Scientist: The target is coenzyme PQQ synthesis protein D (PqqD) from Methanobacterium: MSIKLSESSVICLSNKSISCNLDDEVVILGLDDGLYYGLDSVGAFVWDLIKEPVAVGEILENISNEYEDVPNTFKKDLMIFLDELLEKGLIEVRE

The starting nanobody, numbered sequentially along its chain, is: QVQLVEYGGGSVQAGGYLRLSCVASGSLSDLFAVGWYRQAPGKERELVASIGPFVKTVYADSVKGRFTISRDNAKNTVYLQMNSLKPEDTAVYYCAANRGIYDPPDYWGQGTQVTVSS

Predicted complex (target, then binder):
Amino acid sequence: MSIKLSESSVICLSNKSISCNLDDEVVILGLDDGLYYGLDSVGAFVWDLIKEPVAVGEILENISNEYEDVPNTFKKDLMIFLDELLEKGLIEVRE
Amino acid sequence: QVQLVEYGGGSVQAGGYLRLSCVASGSLSDLFAVGWYRQAPGKERELVASIGPFVKTVYADSVKGRFTISRDNAKNTVYLQMNSLKPEDTAVYYCAANRGIYDPPDYWGQGTQVTVSS
Repeated sequence: MSIKLSESSVICLSNKSISCNLDDEVVILGLDDGLYYGLDSVGAFVWDLIKEPVAVGEILENISNEYEDVPNTFKKDLMIFLDELLEKGLIEVRE
Repeated sequence: QVQLVEYGGGSVQAGGYLRLSCVASGSLSDLFAVGWYRQAPGKERELVASIGPFVKTVYADSVKGRFTISRDNAKNTVYLQMNSLKPEDTAVYYCAANRGIYDPPDYWGQGTQVTVSS
């Protein structure tokens, strides 16, 4: 059963991931799978927010404050992105 | 259901250029990433380039600096600009779409032939 995040879910970085900022992008090393993950500037912005425990709804709010003309599909894309990070063990859900 | 249709294939001389387009019918909102793959005769299908939200655009090493992938969400279209073409780029090029990060593609186009002559 896939783990489903909601706007009220509080997430943080997993200790099974190591990341490095390169300009406005991020490279993540997953310690369990040994794979590198590359994030673009928007993905890096989201990743930086998760360095401290944060509710998914707060991430959405921060995006609305930082960017104009956010696409209608952004929330859906973000939820898919976050669900994938969780599945890969790069982030985790706080109680 | 998503249907993907490729346009822009053809024959060119080495050093030439082509621009492929992949037009999606249906909803792209169910998809995470869209990419171009190619298959030369007798070889396995390989990723050429992939683009999606939040993740860094990926290129095969053999095409870096020569090919550029881009996405026009308003037209439900993904483009592959292919410059400095080499005979080794000869293949059938497929548009493909994924629902998850690094998952195998869920949807495939029918393919378009690209032939580069020396």

Colleague: Every structure and outcome here comes from computer prediction rather than measurement.

Scientist: The first trial is G100R in the binder's CDR3, where the glycine only grazes target E84. Is the variant predicted to retain less affinity than the starting design?

Colleague: No, it is predicted to hold more, and it becomes the running best. The arginine forms salt bridges with target D83, E84 and E87 and touches M1, while binder Y102 gains a backbone hydrogen bond to E84. A long, positive side chain probably suits this acidic stretch of helix.

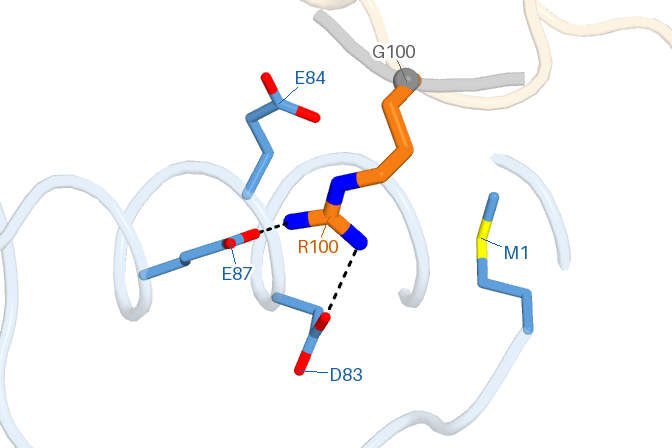
G100R beside target M1, D83, E84 and E87, with the old side chain gray, the new one orange and the target blue. Each close-up shows one of several predicted models, with close polar atoms joined by dashes; the text goes by what most predictions agree on, which may be fewer bonds.

Scientist: Next is D30L/F54Y. Binder D30 in CDR1 brushes target K76. F54 in CDR2 lies against target V42, G43, F74, D77, L78 and F81, and its backbone hydrogen-bonds to that of D40. How well does this variant bind?

Colleague: Probably far less well than before. The prediction cannot place it reliably on the target. Tyrosine's hydroxyl may fit poorly in that largely hydrophobic pocket, though D30L could also contribute.

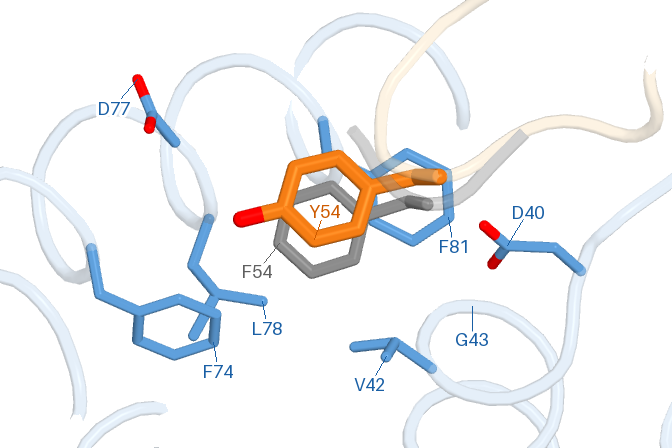
F54Y with target D40, V42, F74, L78 and F81.

Scientist: F54G/K56R changes the same pocket residue along with binder K56, which forms a salt bridge with target E25 and pairs backbones with G38. What's the predicted binding outcome?

Colleague: A large reduction, with no dependable docking. Glycine would leave the pocket empty, which may be explanation enough. Arginine keeps the charge at 56, but its own effect is hidden.

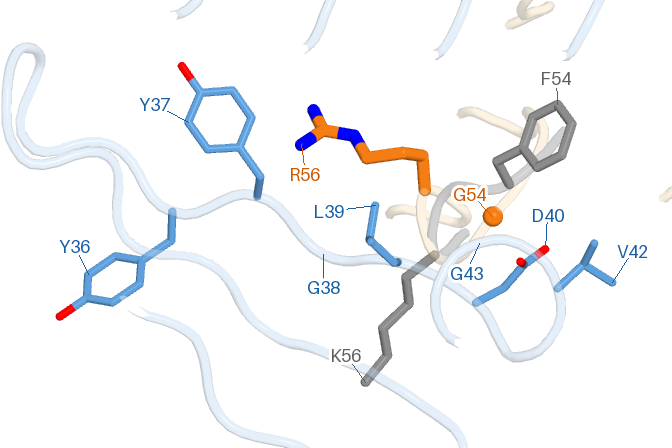
F54G/K56R overlaid on the earlier pose, beside target Y37, G38, L39, D40 and V42.

Scientist: Binder S29 in CDR1 hydrogen-bonds to target K76 through its backbone. Is S29A predicted to strengthen or weaken binding?

Colleague: Neither; predicted binding stays about the same, so the swap isn't kept. Alanine makes the same backbone bond, suggesting the serine hydroxyl is dispensable. Binder Y102 loses its bond to target E84 at no evident cost.

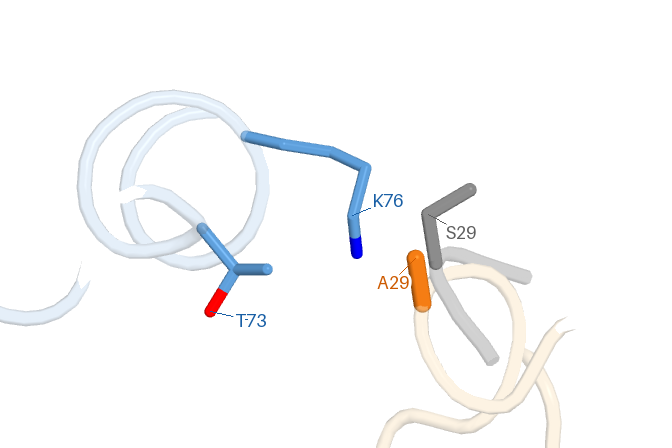
S29A near target T73 and K76.

Scientist: In V55L/Y102S, binder V55 skims target G38, L39, D40 and F81. Y102 rests against target Y37, E84 and K88, with that backbone bond to E84. Is the variant better, worse or the same as the running best?

Colleague: Worse, by prediction. Leucine makes the same light contacts as valine, but serine only brushes target K88, and binder R100 loses target M1. Removing the aromatic surface at 102 is the likelier cause, although the swaps aren't separated.

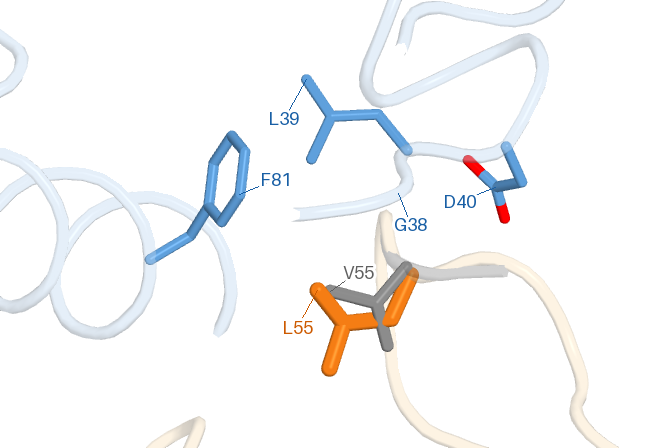
V55L with target G38, L39, D40 and F81.

Scientist: G52L/Y102K changes that tyrosine and binder G52, a CDR2 residue just within reach of target D40. Would you expect it to help the binder engage?

Colleague: No, it should hinder engagement greatly. Neither new residue keeps a stable contact, binder K56 stops resting on target G38, and R100 loses target M1 and its bridge to D83. Leucine may crowd the loop, and lysine may be repelled by target K88.

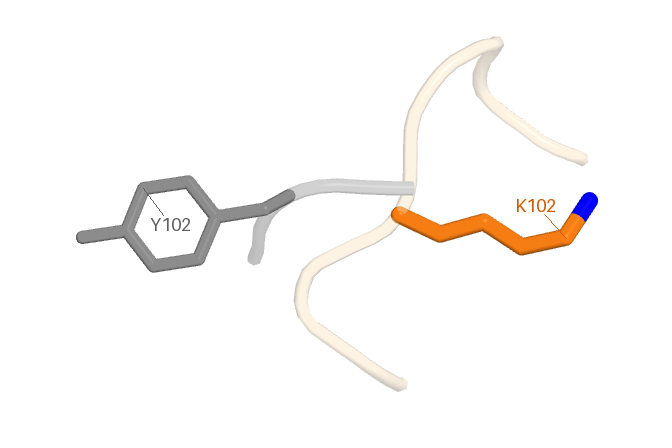
Y102K with the old binder overlaid on the new pose and no target residue near enough to draw.

Scientist: Binder R99 in CDR3 lightly touches target M1 and I80. Does R99K retain less predicted affinity than the running best?

Colleague: No, it retains about the same, and isn't carried forward. Lysine still grazes target I80. Binder S29 picks up target T73, and binder D103 no longer sits near the like charge of target E84. Position 99 seems peripheral enough to accept either positive residue.

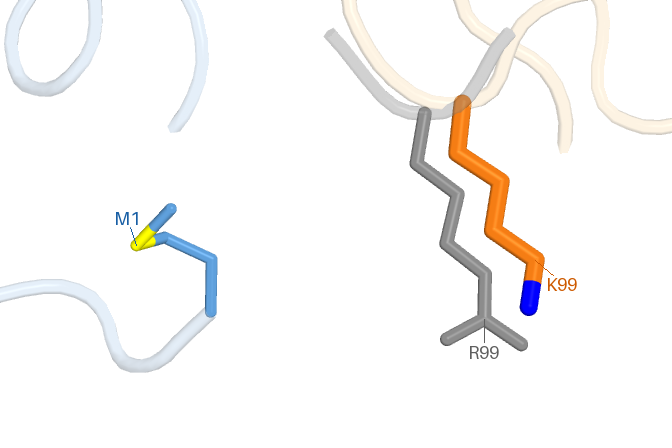
R99K near target M1.

Scientist: Binder P53 in CDR2 leans on target D77, and R100 bridges to the acidic helix. After P53I/R100L, how well does the binder bind?

Colleague: Probably less well than before. Isoleucine adds target I80, leucine meets target E84 and K88, and binder D103 gains a salt bridge to K88. But the arginine's bridges vanish, as do the backbone bonds from binder I101 and Y102 to E84. The lost charge is a plausible cause, given the first trial, though P53I may share the blame.

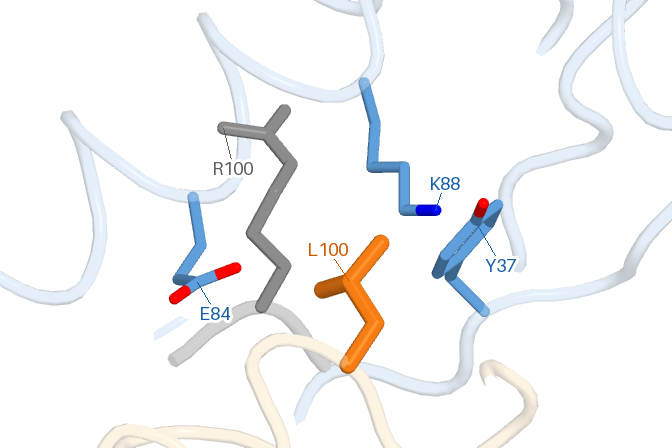
R100L with target Y37, E84 and K88, the old binder overlaid on the new pose.

Scientist: S29E/F54Q alters the binder serine bonded to target K76 and the phenylalanine in the pocket. What binding outcome is predicted?

Colleague: A large reduction, and the binder's placement becomes uncertain. Burying a polar amide among target V42, F74, L78 and F81 is probably costly. The glutamate's part can't be disentangled.

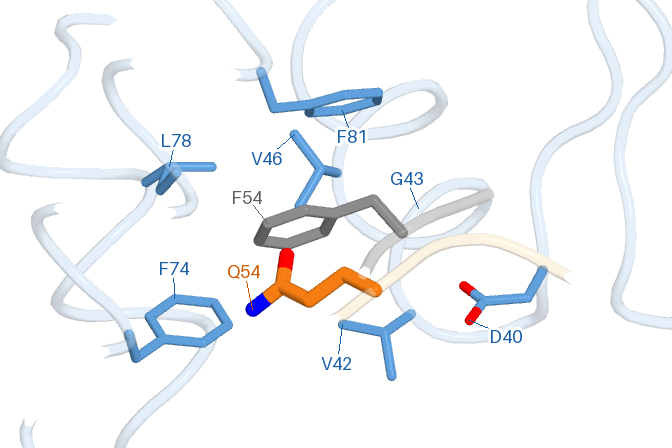
F54Q overlaid on the earlier pose, among target V42, V46, F74, L78 and F81.

Scientist: F54G/R100G removes the binder side chains that meet the pocket and the acidic helix. Is it predicted to strengthen or weaken binding?

Colleague: To weaken it greatly, with no trustworthy pose. The starting design docks with glycine at 100 and differs from this variant only by F54G, which points to the emptied pocket.

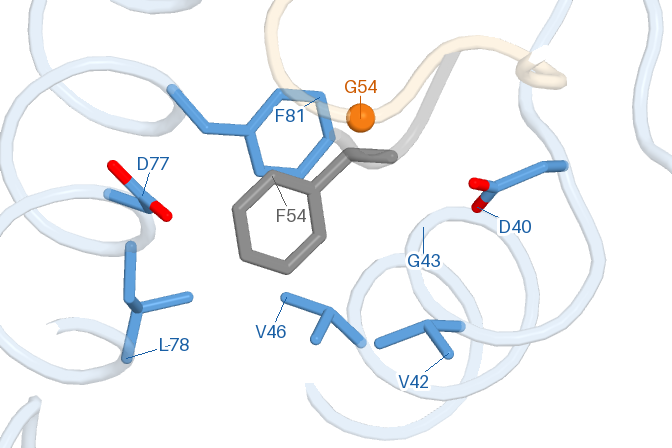
F54G with target V42, V46, D77, L78 and F81.

Scientist: Y102H puts a smaller ring where the binder's tyrosine meets target Y37, E84 and K88. Is it better, worse or the same?

Colleague: About the same in the prediction, so tyrosine stays. Histidine lies against target L35 and Y37 and hydrogen-bonds to the backbone of Y36. Binder F32 trades target I80 and F81 for E84, and binder I101 gains target Y37. The new contacts may simply offset the lost ones.

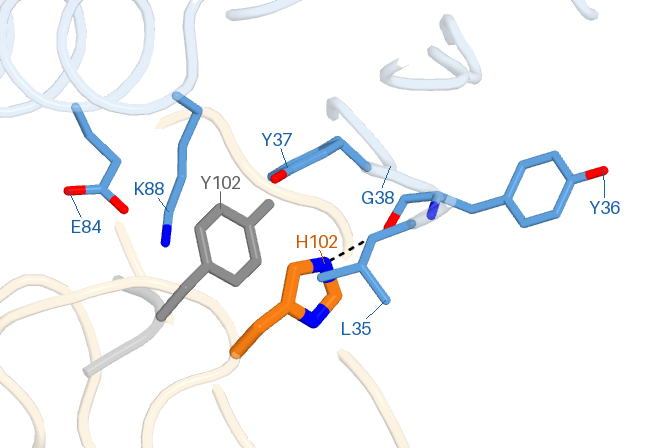
Y102H with target L35, Y36, Y37, E84 and K88.

Scientist: S29A/F54L again involves the binder serine bonded to target K76 and the ring in the hydrophobic pocket. Would you expect it to help?

Colleague: Yes, it should help greatly, and this becomes the running best. Leucine keeps the backbone bond to target D40 and all the pocket contacts except L78, while A29 has no lasting contact. Binder R71 gains a salt bridge with target D77, P53 reaches target I80, and F32 moves from target I80 and F81 to E84. Since S29A alone changes little, F54L probably drives the gain. A compact hydrophobic side chain may let the loop seat better.

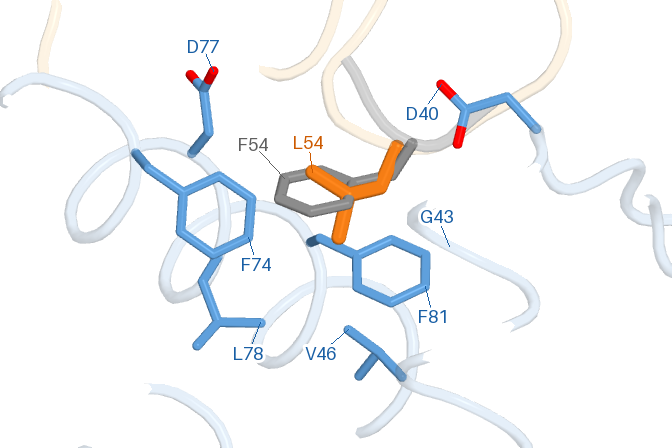
F54L with target D40, G43, F74, D77, L78 and F81.

Scientist: A29V/L31T is in CDR1, where binder A29 now stays clear of the target and L31 grazes target I80. Is it predicted to retain less affinity than the running best?

Colleague: Yes, it retains less. Valine makes no stable contact, and threonine only brushes target K76. Binder F32 returns to target I80 and F81, but the contacts of binder R71 with D77 and P53 with I80 disappear. The swaps may act indirectly, by changing how the loop sits.

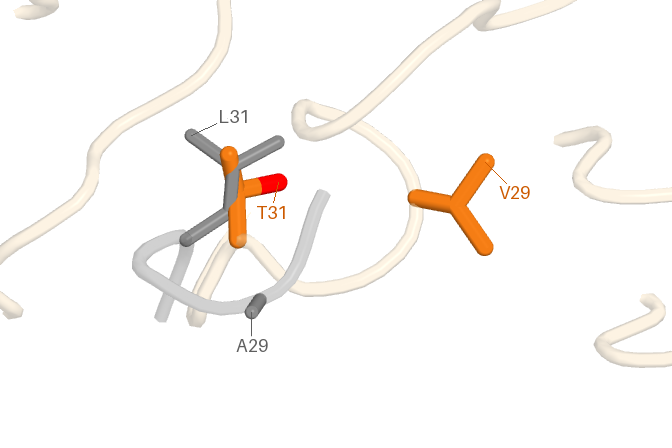
A29V/L31T with the old binder overlaid on the new pose and no target residue within drawing range.

Scientist: L31I/Y102S changes the same leucine and binder Y102, which now lies against target L35 and Y37 and hydrogen-bonds to the backbone of Y36. How well does it bind?

Colleague: Probably less well than before. Isoleucine still grazes target I80, but serine hardly reaches target L35, and binder I101 loses a backbone bond to target K88. This again suggests serine is too small at 102, though it is again paired with another swap.

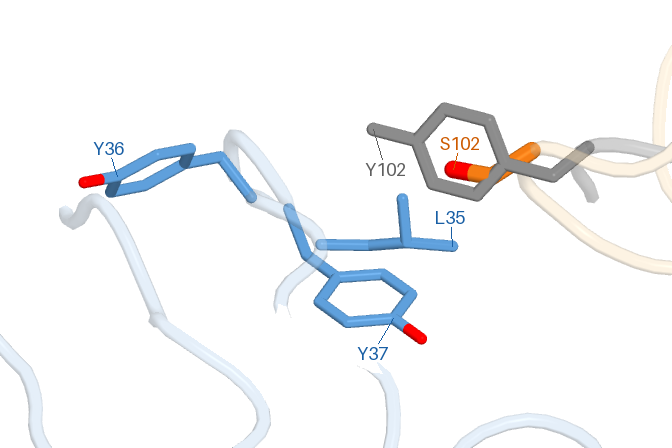
Y102S with target L35, Y36 and Y37.

Scientist: Binder L54 touches target V42, G43, F74, D77 and F81 and pairs backbones with D40. What's the predicted outcome of L54M?

Colleague: A reduction. Methionine keeps all of those and adds target L78, so the contacts don't explain it. Its flexible chain may cost more to hold still than leucine's branched one.

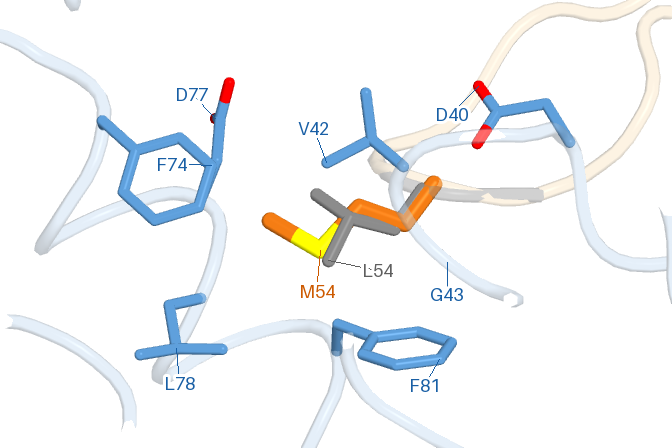
L54M with target D40, V42, F74, L78 and F81.

Scientist: In V55T/K56R, binder V55 rests on target F81, and K56 holds target E25 and G38. Is this predicted to strengthen or weaken binding?

Colleague: To weaken it sharply; no reliable arrangement emerges. Threonine brings a hydroxyl to an aromatic surface, and arginine's broader tip may fit poorly beside the target's strands. Either could upset the neighboring backbone pairing.

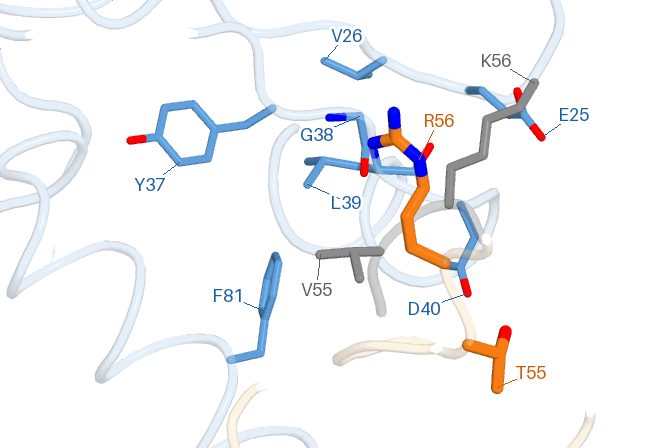
V55T/K56R overlaid on the earlier pose, with target E25, G38, L39, D40 and F81.

Scientist: For I101P/Y102W, binder I101 touches target Y37 and E84, with backbone bonds to E84 and K88, while Y102 meets target L35, Y36 and Y37. Is the variant better, worse or the same?

Colleague: Better, by prediction, and both swaps are kept. The pose shifts. Proline touches only target E84, giving up the backbone bonds, while tryptophan spreads across target Y37, L39, F81, E84, L85 and K88. Binder L31 gains a backbone bond to target K76, and F32 trades target E84 for D77 and I80. The large ring probably fills the space between strand and helix, and proline may stiffen the loop, but neither is tested alone.

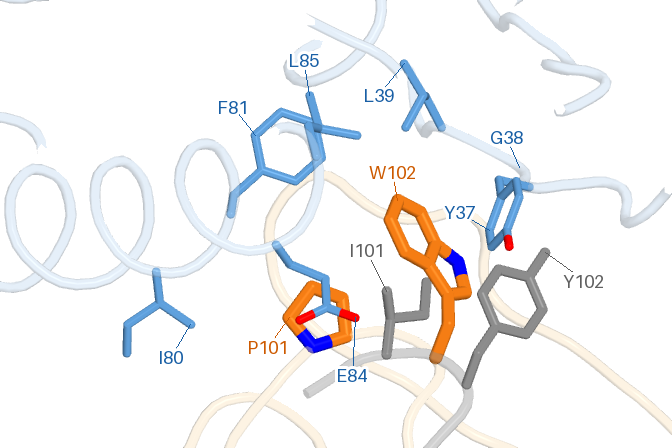
I101P/Y102W with target Y37, L39, F81, E84 and L85, the old binder overlaid on the new pose.

Scientist: Which design is best overall?

Colleague: That one, carrying S29A/F54L/G100R/I101P/Y102W. It is predicted to bind far better than the start, with a confidently modelled interface: QVQLVEYGGGSVQAGGYLRLSCVASGSLADLFAVGWYRQAPGKERELVASIGPLVKTVYADSVKGRFTISRDNAKNTVYLQMNSLKPEDTAVYYCAANRRPWDPPDYWGQGTQVTVSS

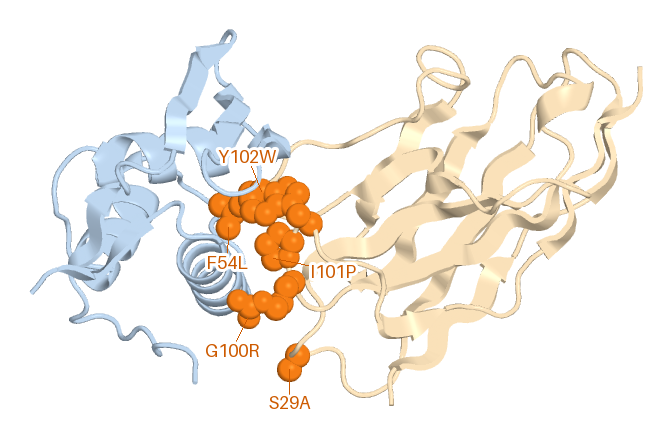
The final complex, with the target pale blue, the binder pale orange and the changed side chains as orange spheres.

Scientist: So what does this target want from a binder?

Colleague: The predictions favor a hydrophobic anchor at binder position 54, in the pocket formed by target V42, G43, F74, L78 and F81, with leucine ahead of phenylalanine and methionine. They favor arginine at 100 against target D83, E84 and E87, and a ring at 102, best as tryptophan alongside P101, reaching target Y37, L39, F81 and L85.

The best design also keeps the backbone pairing of binder 54 and 56 with target D40 and G38, the bridge from K56 to target E25, and F32 and V55 against target F81.

The predictions argue against emptying the pocket and, more tentatively because the swaps come in pairs, against a polar group at 54, leucine at 100, serine or lysine at 102, bulk at 52, and V55T/K56R. Even a conservative swap in CDR2 can be costly, and more contacts need not mean stronger predicted binding.